Side-chain swaps in a minibinder against Arp2/3 complex subunit 5

This site on actin-related protein 2/3 complex subunit 5, from Basidiomycota, posed a mixed chemical problem. Its largely helical surface put leucines, isoleucines and aromatics beside glutamates and arginines, so a binder had to cover hydrophobic patches without stranding the charges around them.

Target sequence: MDNFRKIDIDQYDEDAITNEELVEPYPKSAEDALVEAKAKSTEVRTLIGRGDTAGALSLVLSDYPYGPEVEDAKHVTLQSLLEIVNSTKSSDISNAVKSISIDQRDALMKYLYKGLELGGEREGINCAVLLGWHERLTEVAGTGCIVRVLSDRRRV

Starting binder, 66 residues with two helices at the interface: QRDDDDDDERERREYRRRLRRLIEMLEEILKRLERYIEKNGSTDEKYKRLIEILRDFIRYFRRLLD

All structures here were computed, and every effect on binding was a call from a structure prediction model, not a measurement. Each mutant was built on and compared with the template, meaning the best design up to that point. Swaps always refer to the binder.

1. F61Y added a hydroxyl to Phe61 in helix 2, which rested against target Leu116. Modelling the swap suggested far poorer binding, and it was dropped. The mutant had no reliable docked arrangement, so its contacts could not be read. A hydroxyl may have been costly in a hydrophobic spot with no hydrogen-bond partner.

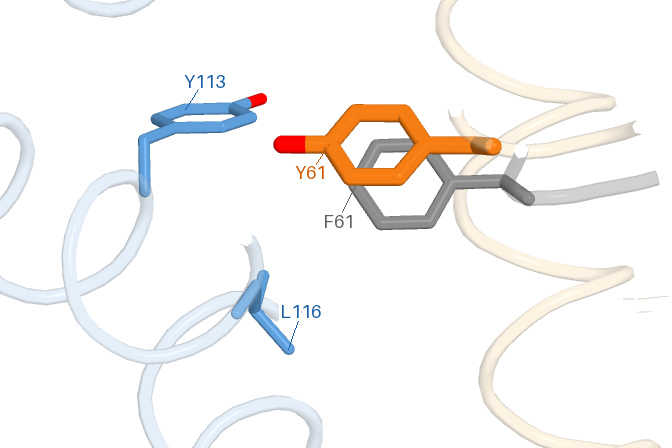
F61Y near target Tyr113 and Leu116, with the old side chain in gray, the new one in orange and target residues in blue. Throughout, dashed lines are the polar contacts of just the one model drawn; some don't hold up in repeat predictions, and the text doesn't count them.

2. R18T+D44H changed helix 1 and a loop. Arg18 lay against target Leu131 and Gly132 and formed a salt bridge with Glu135, though close to the like-charged Arg136; Asp44 touched target Asn3. This binder was predicted to bind more weakly than the template and was set aside. Thr18 kept only Leu131, and His44 found no stable partner. Losing the salt bridge was a plausible cause, but the two swaps could not be separated.

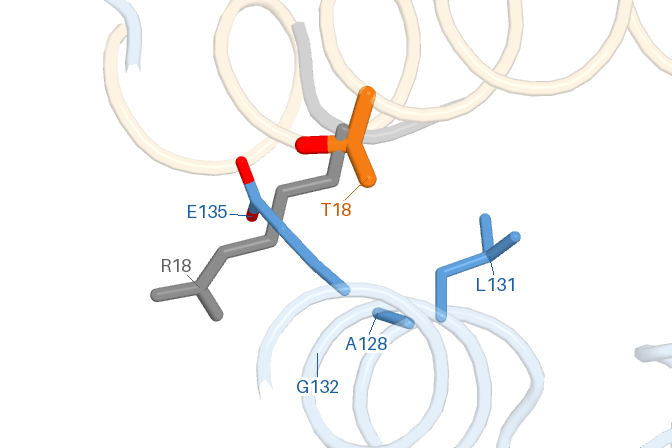
R18T with target Ala128, Leu131, Gly132 and Glu135.

3. Y36W enlarged the helix 1 aromatic that leaned on target Ile7. The variant probably bound about equally, by prediction, so the template stayed. Trp36 made no lasting contact, the binder shifted, and its Tyr60 came away from target Gly120. The original Ile7 contact was apparently dispensable in this setting.

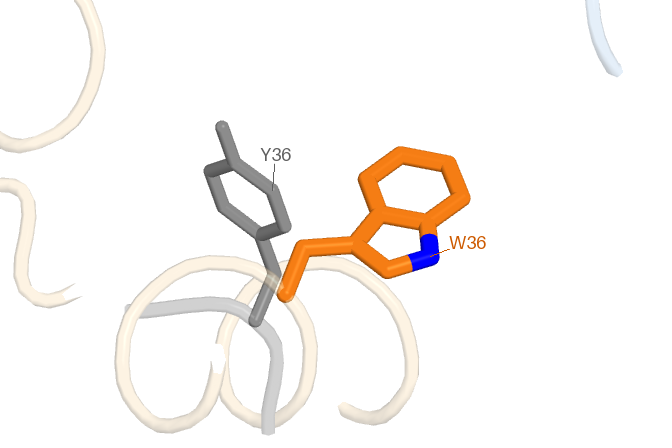
Y36W with the old binder overlaid on the new pose and no target residue near enough to draw.

4. R17Y removed helix 1's other salt bridge to target Glu135. For this swap the prediction was looser binding, and it was not kept. Tyr17 engaged nothing consistently, and binder Ile29 lost target Val147. Since this was a single swap, it gave cleaner evidence that positive charge near Glu135 was useful.

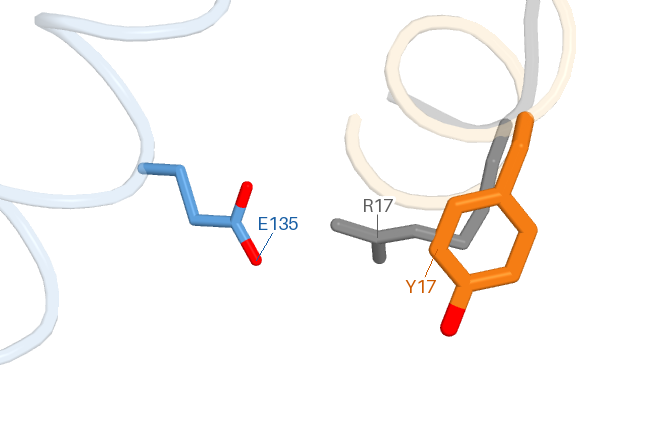
R17Y with target Glu135.

5. I53Y replaced a helix 2 isoleucine that sat on target Leu150. The calculation suggested unchanged binding, leaving the template as it was. Tyr53 kept Leu150 and also packed against and hydrogen-bonded to target Arg155. Meanwhile, binder Arg49 moved away from Arg155 and lost its hydrogen bond to the target Ser151 backbone, so gains and losses may have cancelled.

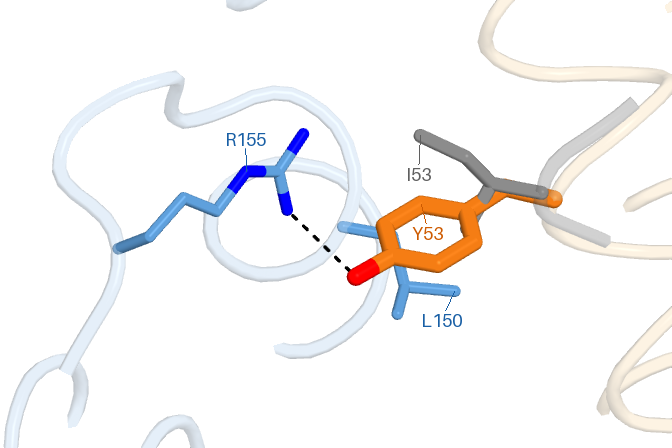
I53Y with target Leu150 and Arg155.

6. L26A trimmed a helix 1 leucine that only grazed target Tyr113, Ile146 and Leu150. This binder was computed to bind far more weakly and was discarded. No convincing complex emerged. Such light contacts hardly explained so large a drop, but alanine may have left a cavity at the interface or between the binder's helices.

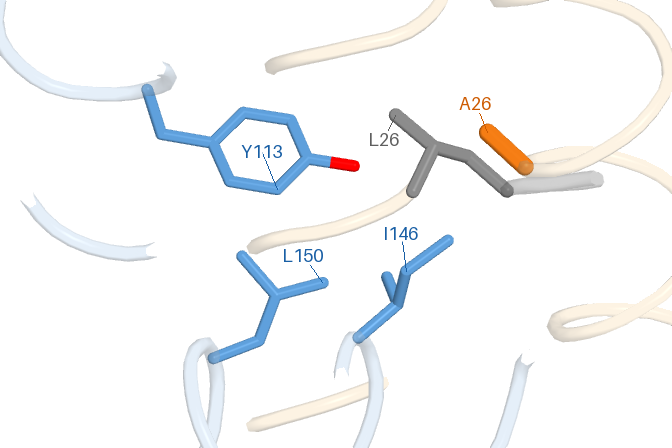
L26A with target Tyr113, Ile146 and Leu150.

7. D44N+K46R neutralized loop residue Asp44, which touched target Asn3, and changed helix 2's Lys46, which lay against target Phe4, Ile17 and Glu21. The variant was expected to bind about equally, and neither swap was retained here. Asn44 had no steady partner, Arg46 kept only Ile17, and the binder moved, loosening contacts at its Arg49 and Tyr60. The contacts did not explain why these losses cost so little.

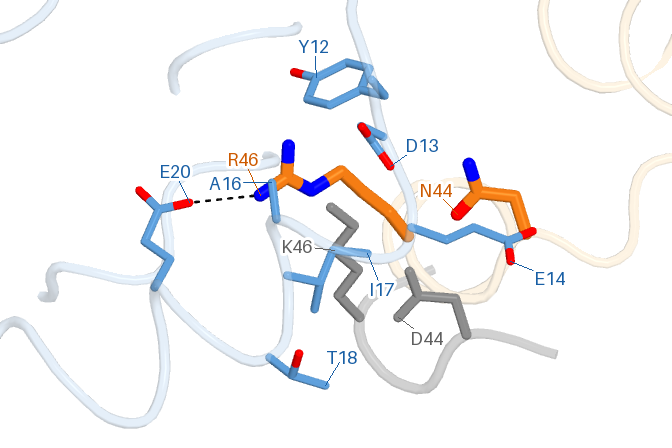
K46R and D44N with target Tyr12, Asp13, Glu14, Ala16, Ile17, Thr18 and Glu20.

8. I53N put a small amide in place of the isoleucine on target Leu150. Here the prediction was tighter binding, and the mutant became the template. Asn53 hydrogen-bonded to the Leu150 backbone, and the binder shifted so that its Tyr36 met target Ile9. As with I53Y, binder Arg49 gave up its Ser151 hydrogen bond and moved away from the like-charged Arg155. That shared change could hardly explain the gain, which more likely came from the new backbone bond or the altered seating.

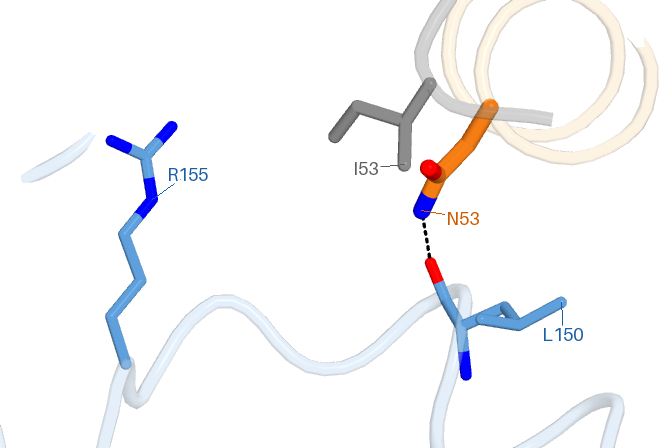
I53N with target Leu150 and Arg155.

9. I29V+Y36F made two trims in helix 1, where Ile29 packed against target Ile146 and Val147, and Tyr36 against target Ile9. Modelling suggested far poorer binding, and both were dropped. The pair yielded no trustworthy pose. The earlier tolerance of Trp36 cast some suspicion on Val29, but that had been a different swap on a different template, so neither could be singled out.

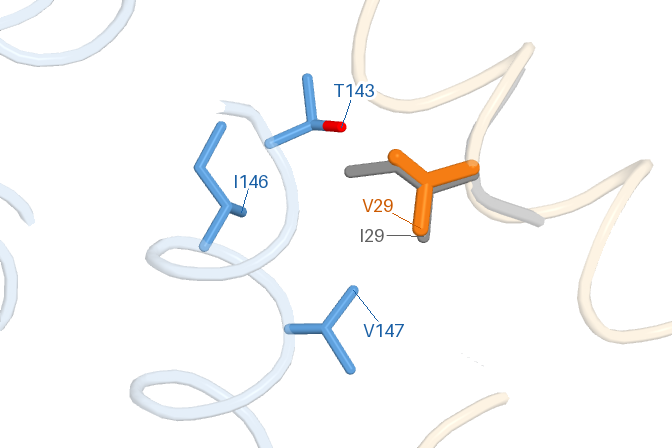
I29V with target Thr143, Ile146 and Val147, the variant overlaid on the earlier design's pose.

10. L22F put a ring on helix 1 where Leu22 met target His134. This binder was predicted to bind far more weakly than the template and went no further. It could not be placed on the target with confidence. The likeliest reading was a snug space that accepted leucine but not a larger, rigid ring.

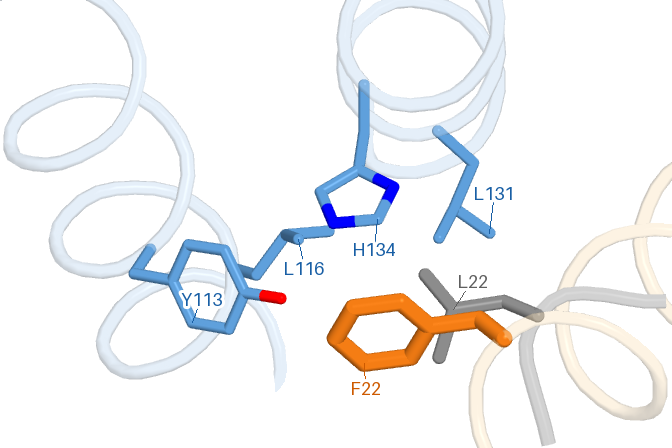
L22F with target Tyr113, Leu116, Leu131 and His134.

11. L26H returned to the leucine that brushed target Tyr113, Ile146 and Leu150. The variant probably bound better, according to the model, and became the template. His26 both packed against Tyr113 and hydrogen-bonded to it. Binder Phe61 lost its own Tyr113 contact, while Arg49 gained a salt bridge to target Glu20. Taken with L26A, this suggested that the position needed bulk and benefited from a polar group able to reach the tyrosine.

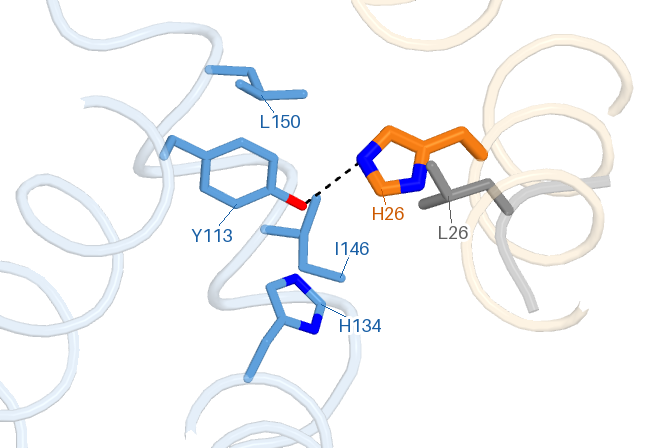
L26H with target Tyr113, His134, Ile146 and Leu150.

12. D56K reversed the charge of a helix 2 residue that had no regular contact with the target. For this swap the computed result was tighter binding, and it was carried forward. Lys56 formed a salt bridge with target Glu117. Elsewhere, binder Met25 reached target Phe4, and Lys46 hydrogen-bonded to the target Glu14 backbone. Putting a long cation near a glutamate, in place of an acid, was the simplest explanation.

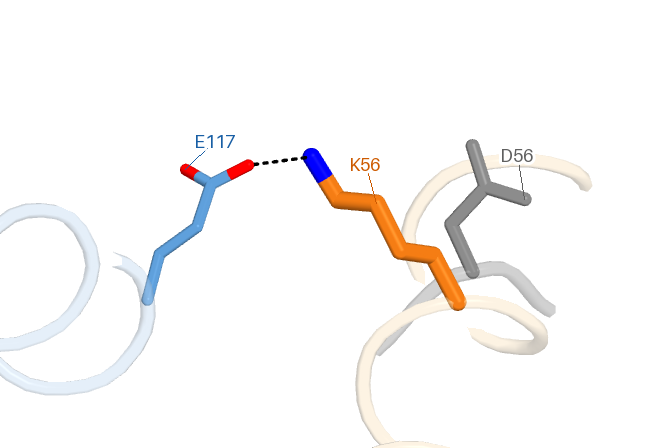
D56K with target Glu117.

13. I29L moved the side-chain branch of Ile29, which by then touched target Ile7 and Ile146. The calculation suggested poorer binding, so isoleucine stayed. Leu29 kept Ile146 and traded Ile7 for Thr143, but binder Met25 lost Phe4 and Ile146, and Lys46 lost its backbone hydrogen bond. With size and hydrophobicity essentially unchanged, shape seemed to be what mattered.

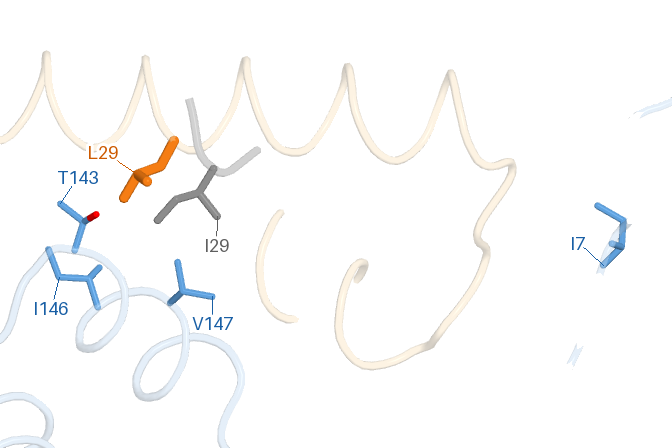
I29L with target Ile7, Thr143, Ile146 and Val147.

14. K46R+Y60I altered both ends of helix 2. Lys46 had a salt bridge and a backbone hydrogen bond to target Glu14 and touched Ile17. Tyr60 packed against target Leu116 and Glu117 and hydrogen-bonded to the backbone of Leu116 and Gly120. This binder was predicted to bind more strongly and became the template. Arg46 merely packed against Glu14 and Ile17, and Ile60 against Glu117. Binder Arg49 gained target Ser151, while Met25 and Ile29 lost hydrophobic contacts. These mostly subtractive changes did not account for the gain, and neither swap could be credited alone.

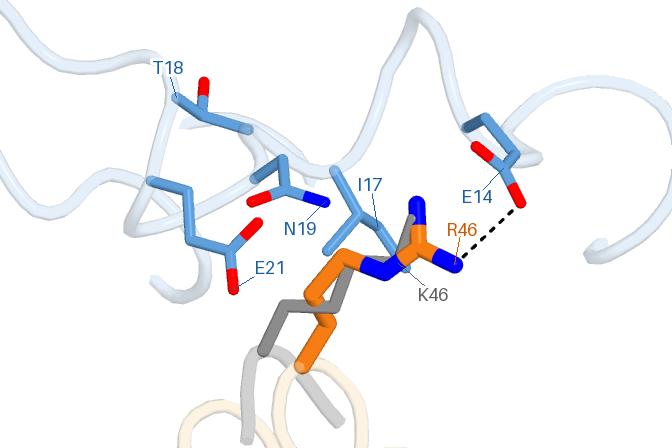
K46R with target Glu14, Ile17, Thr18, Asn19 and Glu21.

15. E28D shortened a helix 1 acid that had no persistent target contact. The variant was expected to bind about equally and was not adopted. Asp28 likewise stayed clear of the target, so a swap that preserved the charge presumably had little to disturb.

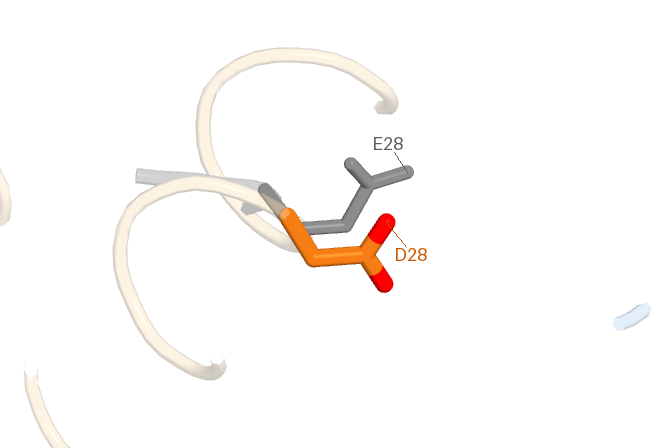
E28D, with no target residue close enough to show.

16. F57Y added a hydroxyl to the helix 2 ring that lay against target Tyr113, Glu117 and Leu150. Here the predicted binding matched the template's, and phenylalanine stayed. Tyr57 kept Tyr113 and Leu150 and hydrogen-bonded to Glu117. That partner may have just repaid the cost of taking the hydroxyl out of water, which could explain the contrast with F61Y.

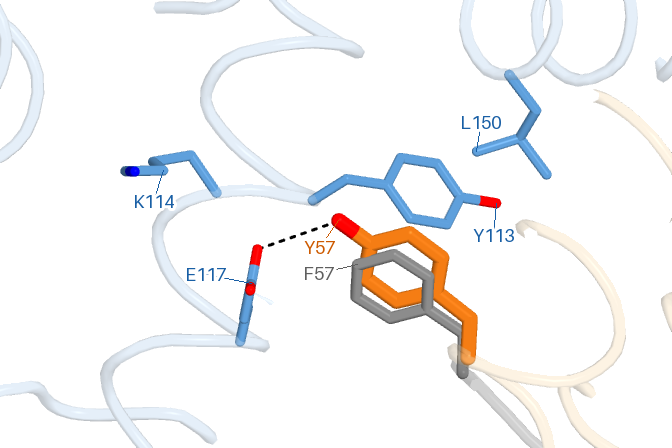
F57Y with target Tyr113, Lys114, Glu117 and Leu150.

The best design overall was the template from mutant 14, carrying L26H+K46R+I53N+D56K+Y60I. It had a confidently modelled interface and was predicted to bind far better than the starting binder.

Final sequence: QRDDDDDDERERREYRRRLRRLIEMHEEILKRLERYIEKNGSTDERYKRLIENLRKFIRIFRRLLD

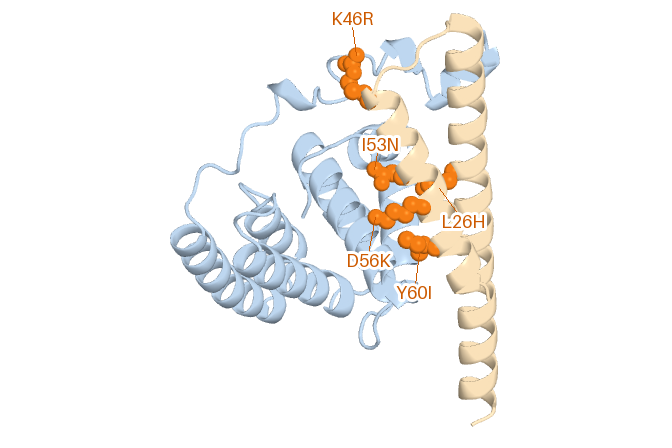
The whole final complex, with the target in pale blue, the binder in pale orange and the side chains that differ from the start as orange spheres.

For this target, the predictions favored a closely fitted hydrophobic core. On binder helix 1, that meant leucine at 22 against target His134 and isoleucine at 29, although the latter had no steady target contact in the final model. On helix 2, it meant phenylalanine at 61, likewise out of direct contact by the end, and phenylalanine or tyrosine at 57 over target Tyr113 and Leu150. Binder Tyr15 and Leu19 covered target Leu131, and Leu50 and Leu54 covered Leu150, but those were never varied.

The predictions also favored polar groups with specific partners: histidine at 26 for target Tyr113, asparagine at 53 for the Leu150 backbone, lysine at 56 for Glu117, and arginines on helix 1 facing Glu135. Arg46 and Ile60 were supported only as a pair. They disfavored shrinking 26 to alanine, a ring at 22, a hydroxyl at 61, leucine at 29, the I29V+Y36F pair, and stripping positive charge from near Glu135. An added hydrogen bond was not enough by itself, as the tyrosines at 53 and 57 each made one with no predicted gain.